# Minibinder design against a Rhizobium etli DUF2218 protein

The target was a DUF2218 domain-containing protein from *Rhizobium etli*, possibly a single domain of it. The starting site combined a face of β-strands with an adjoining loop.

Target sequence: MNSLCTPTATTLRLPRLRGRKYDFSAVQDEMEFDMHLSKATVRTEHASRYLQQLCKHWSHKFSVDFDPHRGRVPFSDSAEVTFAADDAGLTMVLSVADSAQQARMQGVIDDHLKRFAFREELDIVWTD

Starting minibinder, 63 residues: PPPGVPVSEETKQEFFNLLDERVKENPSKSIMDHARRLLIEFYIAGVSKEAVAYLFYVWKNRQ

Here is the predicted structure of the unmutated complex.
């Protein structure tokens, strides 16, 4: 059961309509985002190949969706990685519900990527 | 964009329009799941983590 679902009792207004009930200056302190995000942008000419290798590897264990440009690996109900590949490189976004798992899951992803990228040195830097 | 507003109105409108399109394409998937997937795509595209959090807040409070 996902306790992070959007409440249904909130007054809804269309995006183009003016709303005078919000205090946007206070939003930052009261926001509870239901996922802790971190991102790594890895420069490589082989991004799609690595994306597909990673996704194929994990599809034996998880319900992975992917194509040559996008992939999603749900490690659990509370941890997933999304891959995006283009000509410039591979972008990886990790989403975890428990921030204590962030470093461990980043390490898992790094280790697997480095195994497939054995012919080049990748500079993998996660930002959060 | 002005200080204290992490996204332009154009970016905000783009998010809502794309979300509406995705819900129409797959109405059996919850709107929360659609929103989470779309927010991740915005983050991939270079929208800051703070802006993504702001977009989620605005969307959540307009429902």
């Amino acid at each position: 059961m996902n306790s992070l679902c959007t409440p249904t009792a909130t007054t809804l207004r269309l995006p183009r309509l003016r709303g005078r009930k919000y205090d946007f200056s206070a939003v930052q302190d009261e926001m509870e985002f239901d996922m802790h995000l971190s991102k790594a942008t890895v420069r490589t000419e082989h991004a799609s190949r690595y994306l597909q290798q990673l996704c194929k590897h994990w599809s034996h264990k998880f319900s992975v969706d992917f194509d040559p440009h996008r992939g999603r690996v749900p490690f659990s109900d509370s941890a997933e990685v999304t891959f995006a590949a283009d000509d410039a490189g591979l972008t990886m976004v990790l989403s975890v519900a428990d921030s204590a798992q962030q470093a461990r899951m980043q390490g898992v992803i790094d280790d697997h990527l480095k195994r497939f990228a054995f012919r080049e040195e990748l500079d993998i830097v996660w930002t959060d | 964009p002005p200080p204290g507003v992490p996204v332009s109105e154009e970016t905000k409108q783009e998010f809502f329009n794309l979300l509406d399109e995705r819900v129409k394409e797959n109405p059996s998937k919850s709107i929360m799941d659609h929103a989470r997937r779309l927010l991740i795509e915005f983050y991939i595209a270079g929208v800051s983590k703070e802006a993504v959090a702001y977009l989620f807040y605005v969307w959540k409070n307009r429902q």

Binder helix 2 supplied most of the initial interface. Its L39, I40, Y43 and I44 covered target residues including F33, M35, L37, T82 and V93, while its R36, R37 and E41 formed salt bridges with target D34, E80 and R70, respectively.

Nothing was measured; all structures and effects on binding were computed predictions. Each mutant was made from, and compared with, the best design so far, called the template. All swaps were in the binder.

## 1. Q63Y

Q63Y was predicted to weaken binding. Neither glutamine nor tyrosine at the binder's C-terminus held a steady target contact. The pose shifted and binder L39 left target M35, but nothing local explained why.

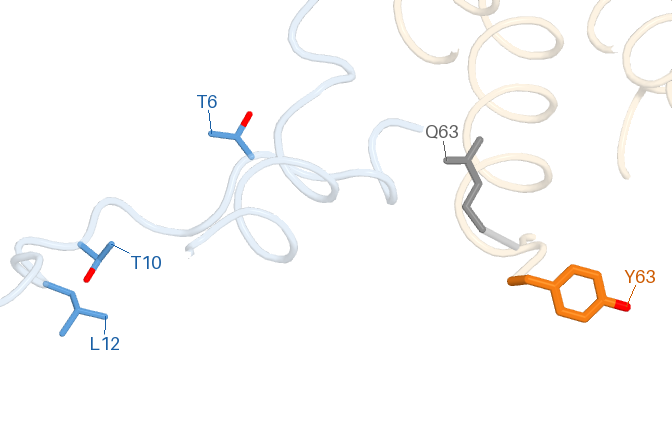
Q63Y with target T6, T10 and L12, showing the old side chain in gray, the new one in orange and target residues in blue. Only one of the repeated predictions is pictured each time, with dashes for its possible hydrogen bonds; a bond that most other predictions lack is treated as absent in the text.

## 2. R36K and L39F

With R36K and L39F in helix 2, computed binding went down. Lysine kept arginine's contact with target M35 but not its salt bridge to D34, and phenylalanine lost leucine's contact with target F33. Binder E41 also lost its bridge to target R70. Either swap could have been responsible.

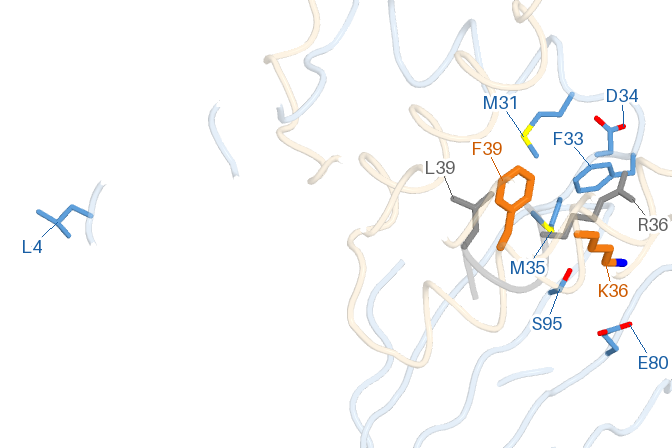
R36K and L39F with target M31, F33, D34 and M35.

## 3. K49E and R62K

The helix 3 pair K49E and R62K sent computed binding sharply down. Binder K49 had hydrogen-bonded to the backbone of target L37 and D128, whereas R62 had no lasting partner. The mutant could not be placed reliably. Glutamate cannot donate such bonds and may have been repelled by the target's acidic C-terminus, though that swap was not tested alone.

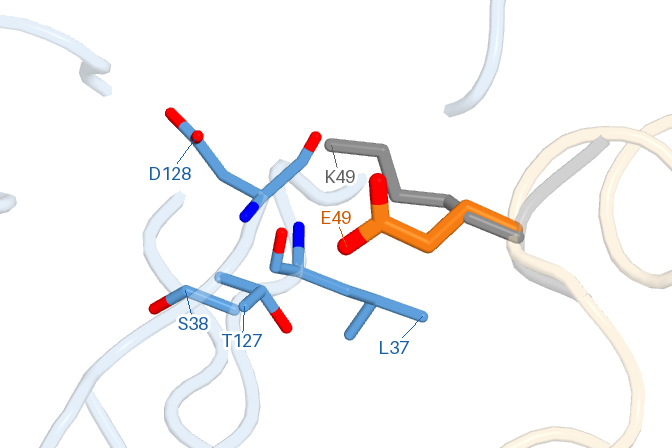
K49E laid onto the template's pose, with target L37, S38, T127 and D128.

## 4. L39Y and Y54M

Combining L39Y and Y54M lowered computed binding. In helix 2, the tyrosine traded target F33 for M31, E32 and L37, hydrogen-bonding to E32. Position 54 in helix 3, previously free, now met target L12, R13, L14 and F24. These contacts belonged to a different pose, so they were not simple additions to the old interface.

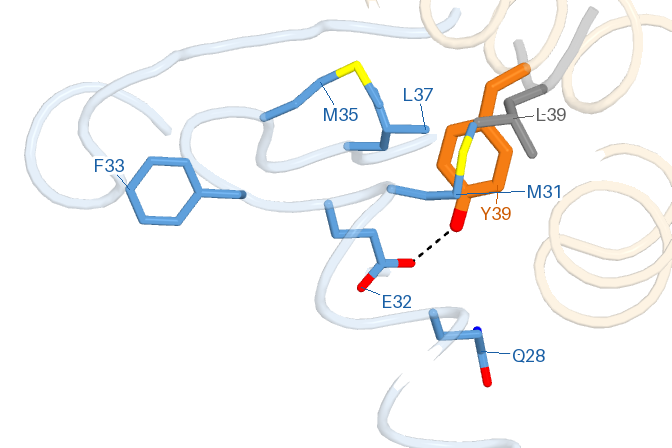
L39Y with target M31, E32, F33, M35 and L37.

## 5. E50K and N61E

E50K and N61E, both in helix 3, were predicted to strengthen binding, and this mutant became the template. Position 50 had no steady partner before or after, and the new E61 only grazed target P15 and Y22. The pose shifted, costing binder K49 its hydrogen bond to target D128. These contacts did not account for the gain.

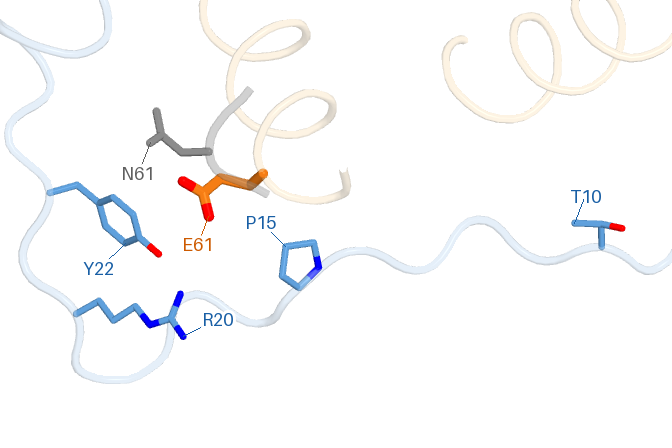
N61E with target T10, P15, R20 and Y22.

## 6. R37D and G46E

After R37D in helix 2 and G46E in the following loop, computed binding fell steeply. Binder R37 had rested against target R72 despite their like charges, and G46 had just brushed target K39. Acids might have seemed suited to both neighbours, yet no dependable pose emerged. Losing arginine's long packing surface or glycine's flexibility may have outweighed any attraction.

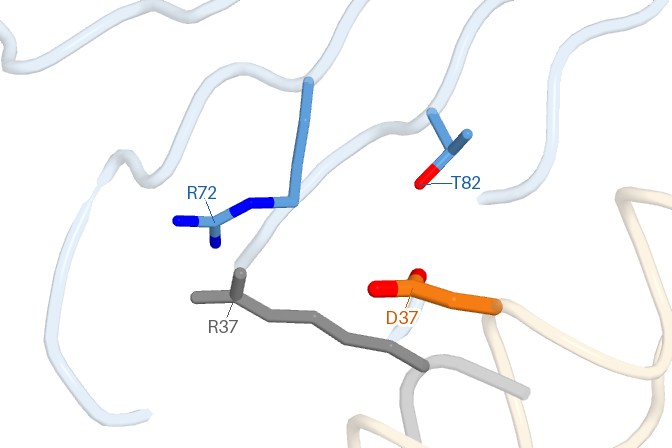
R37D laid onto the template's pose, with target R72 and T82.

## 7. V58E and K60L

With V58E and K60L, computed binding went up, and both swaps entered the template. Neither helix 3 position had engaged the target steadily. Now the glutamate formed a salt bridge with target R20, and the leucine lay against target Y22 and V27, a plausible hydrophobic match.

As the pose shifted, binder M32 reached target E30 and M31, and binder R36 hydrogen-bonded to the target's E30 backbone. Binder I40, E41 and K49 each gave up an interaction. Neither swap could be credited alone.

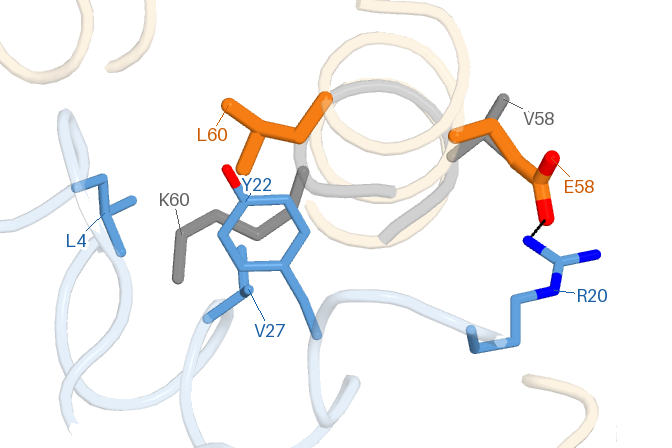
K60L and V58E with target R20, Y22 and V27, the old binder laid onto the new pose.

## 8. I44L

I44L left computed binding about level and was not kept. Both isomers, projecting from helix 2, covered target T82, F83, A84, T91 and V93, suggesting that this strand patch accepted either branching pattern.

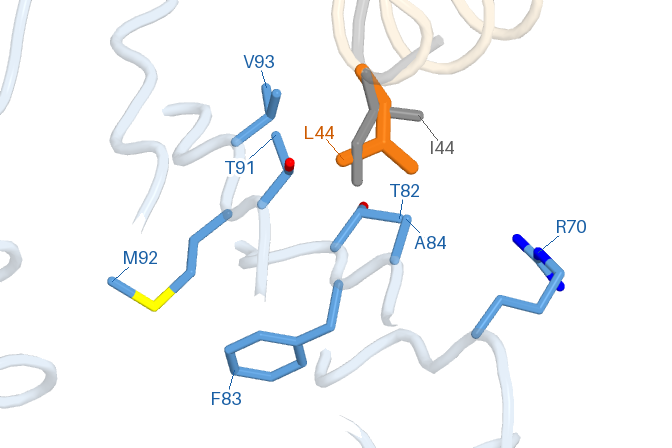
I44L with target T82, F83, A84, T91 and V93.

## 9. Y43V and I44L

Pairing Y43V with I44L made little difference to computed binding, so the template stayed. Valine lost the ring's packing against target L37, K39 and V93 but preserved the backbone hydrogen bond to K39. Since I44L alone had been neutral, the ring appeared dispensable here.

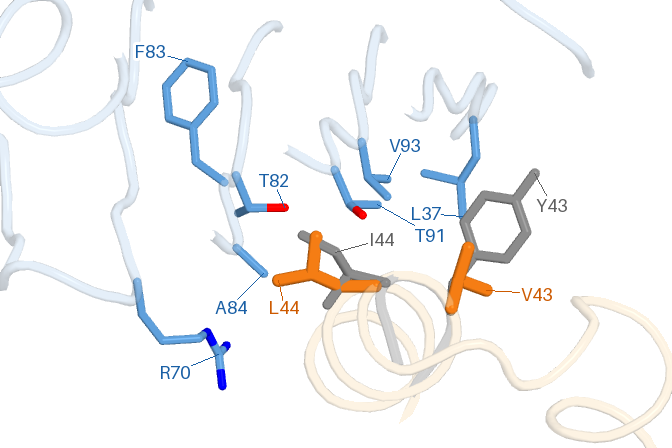
I44L and Y43V with target L37, T82, A84 and V93.

## 10. Y43L and F56Y

Y43L with F56Y was predicted to weaken binding greatly. Leucine retained the contacts of binder Y43. In helix 3, F56 had packed against target V27 and M31; tyrosine lost V27 and hydrogen-bonded to target D34. The pose shifted, pulling binder M32 and R36 off target E30. The added hydroxyl may have suited the nonpolar patch poorly, although its effect was not isolated.

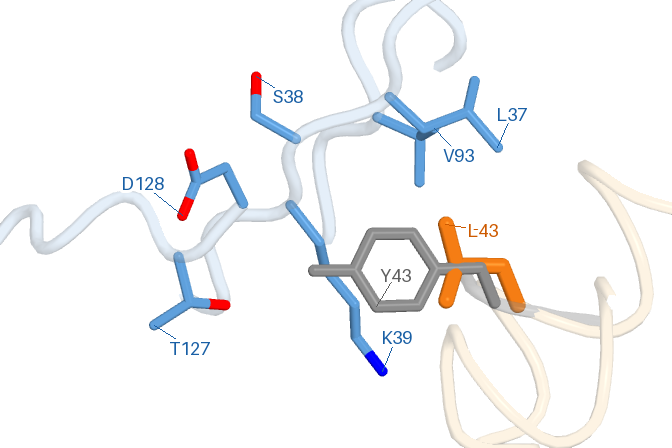
Y43L with target L37, S38, K39 and V93.

## 11. F56P and E58Y

F56P and E58Y together drove computed binding far down. Position 56 exchanged target V27 for F33, and position 58 lost its salt bridge to target R20. Binder R36 also lost hydrogen bonds to the target backbone. Proline probably distorted helix 3, but the missing charge could also have mattered.

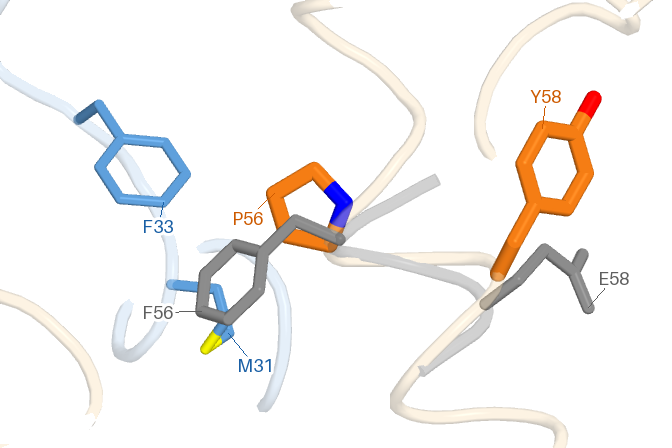
F56P and E58Y with target M31 and F33, the old binder laid onto the new pose.

## 12. P1L and A35D

The mutant carrying P1L and A35D showed a large drop in computed binding and had no trustworthy pose. The binder's N-terminal P1 had lacked a stable contact, while A35 in helix 2 had lightly touched target M31. Placing a charge beside that methionine was a plausible, unproven cause.

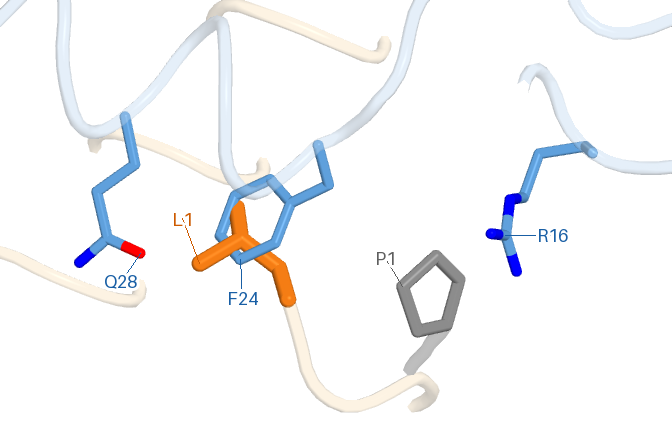
P1L laid onto the template's pose, with target R16, F24 and Q28.

## 13. I44V and L60Y

With I44V and L60Y, computed binding declined. The smaller valine no longer reached target F83. The tyrosine met target L14 instead of Y22 and V27, and neighbouring binder E61 lost contacts with target R20 and K21. Too little bulk at 44, too much at 60, or both could have loosened the fit.

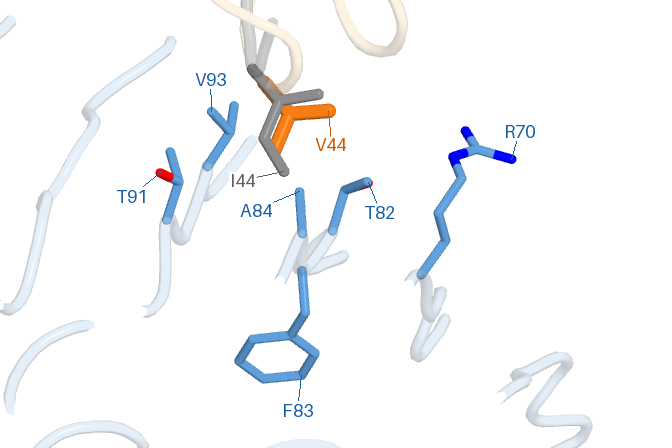
I44V with target T82, F83, A84, T91 and V93.

## 14. K50T and E61D

K50T and E61D were predicted to weaken binding severely. In this template, binder K50 leaned on target F24, while E61 lay along target R20, K21 and Y22, hydrogen-bonding to the backbone of the last two. Neither replacement held a steady contact. Aspartate kept the charge, so lost reach at either position was a reasonable explanation.

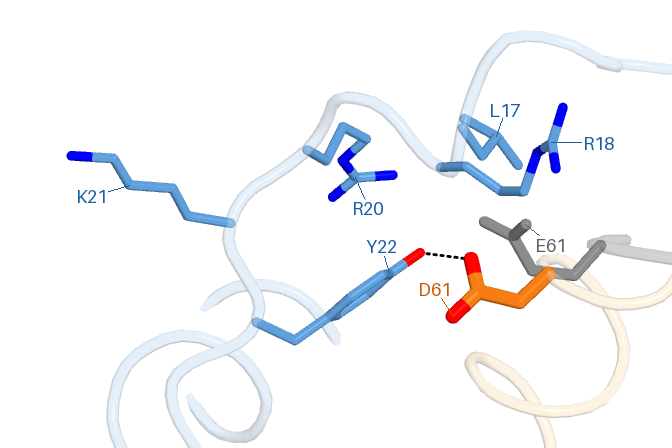
E61D with target R20, K21 and Y22.

## 15. P6T

P6T raised computed binding and was carried into the template. Neither residue at this position in the binder's N-terminal loop made steady contact with the target, leaving the gain unexplained.

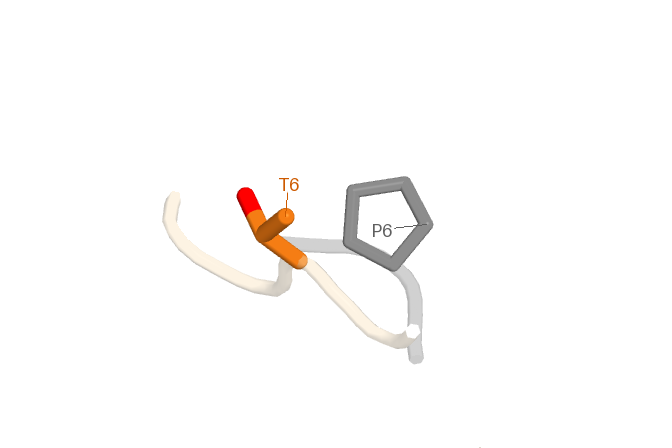
P6T, with no target residue near enough to draw.

## 16. A53T and E61Y

On swapping in A53T and E61Y, computed binding went down sharply. Binder A53 in helix 3 had fitted against target F24 and Q28; threonine met target F33 in a shifted pose. Tyrosine merely skimmed target K21 and Y22, without glutamate's hydrogen bonds. Crowding at 53 and lost anchoring at 61 were both possible causes.

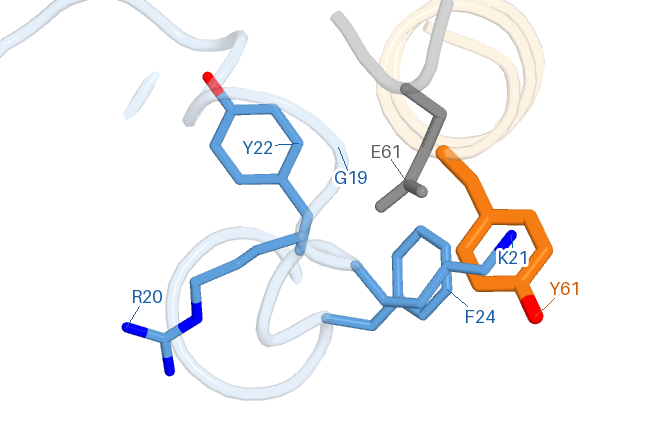
E61Y with target R20, K21, Y22 and F24.

## What the predictions favored

The best design was mutant 15, carrying P6T, E50K, V58E, K60L and N61E. Its computed binding was far above that of the start, and its interface was modelled with confidence.

Final sequence: PPPGVTVSEETKQEFFNLLDERVKENPSKSIMDHARRLLIEFYIAGVSKKAVAYLFYEWLERQ

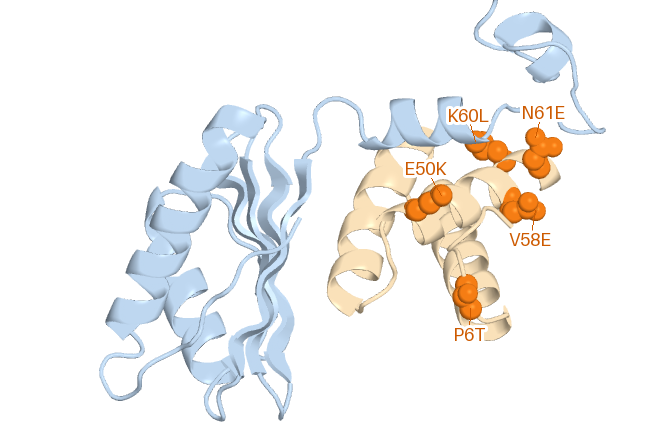
The final complex, with the target pale blue, the binder pale orange and side chains differing from the start as orange spheres.

The predictions favored a binder that engaged the target with two helices. On helix 2, this meant isoleucine or leucine at 44 for the target's strands, leucine at 39 beside target M35, and arginines at 36 and 37 for the target backbone and E80, respectively. Position 43 tolerated valine with its backbone hydrogen bond intact.

On helix 3, they favored K50 and a small A53 against target F24, nonpolar F56 and L60 around target V27, an acid at 58 for target R20, and glutamate's reach at 61 for the backbone of target K21 and Y22. Binder Y57 also packed broadly there but was never varied.

Changes to avoid, all inferred from paired swaps, included acids at binder 35, 37, 46 or 49, aromatics at 39, proline at 56, tyrosine at 56, 58, 60 or 61, and shorter side chains at 50 or 61.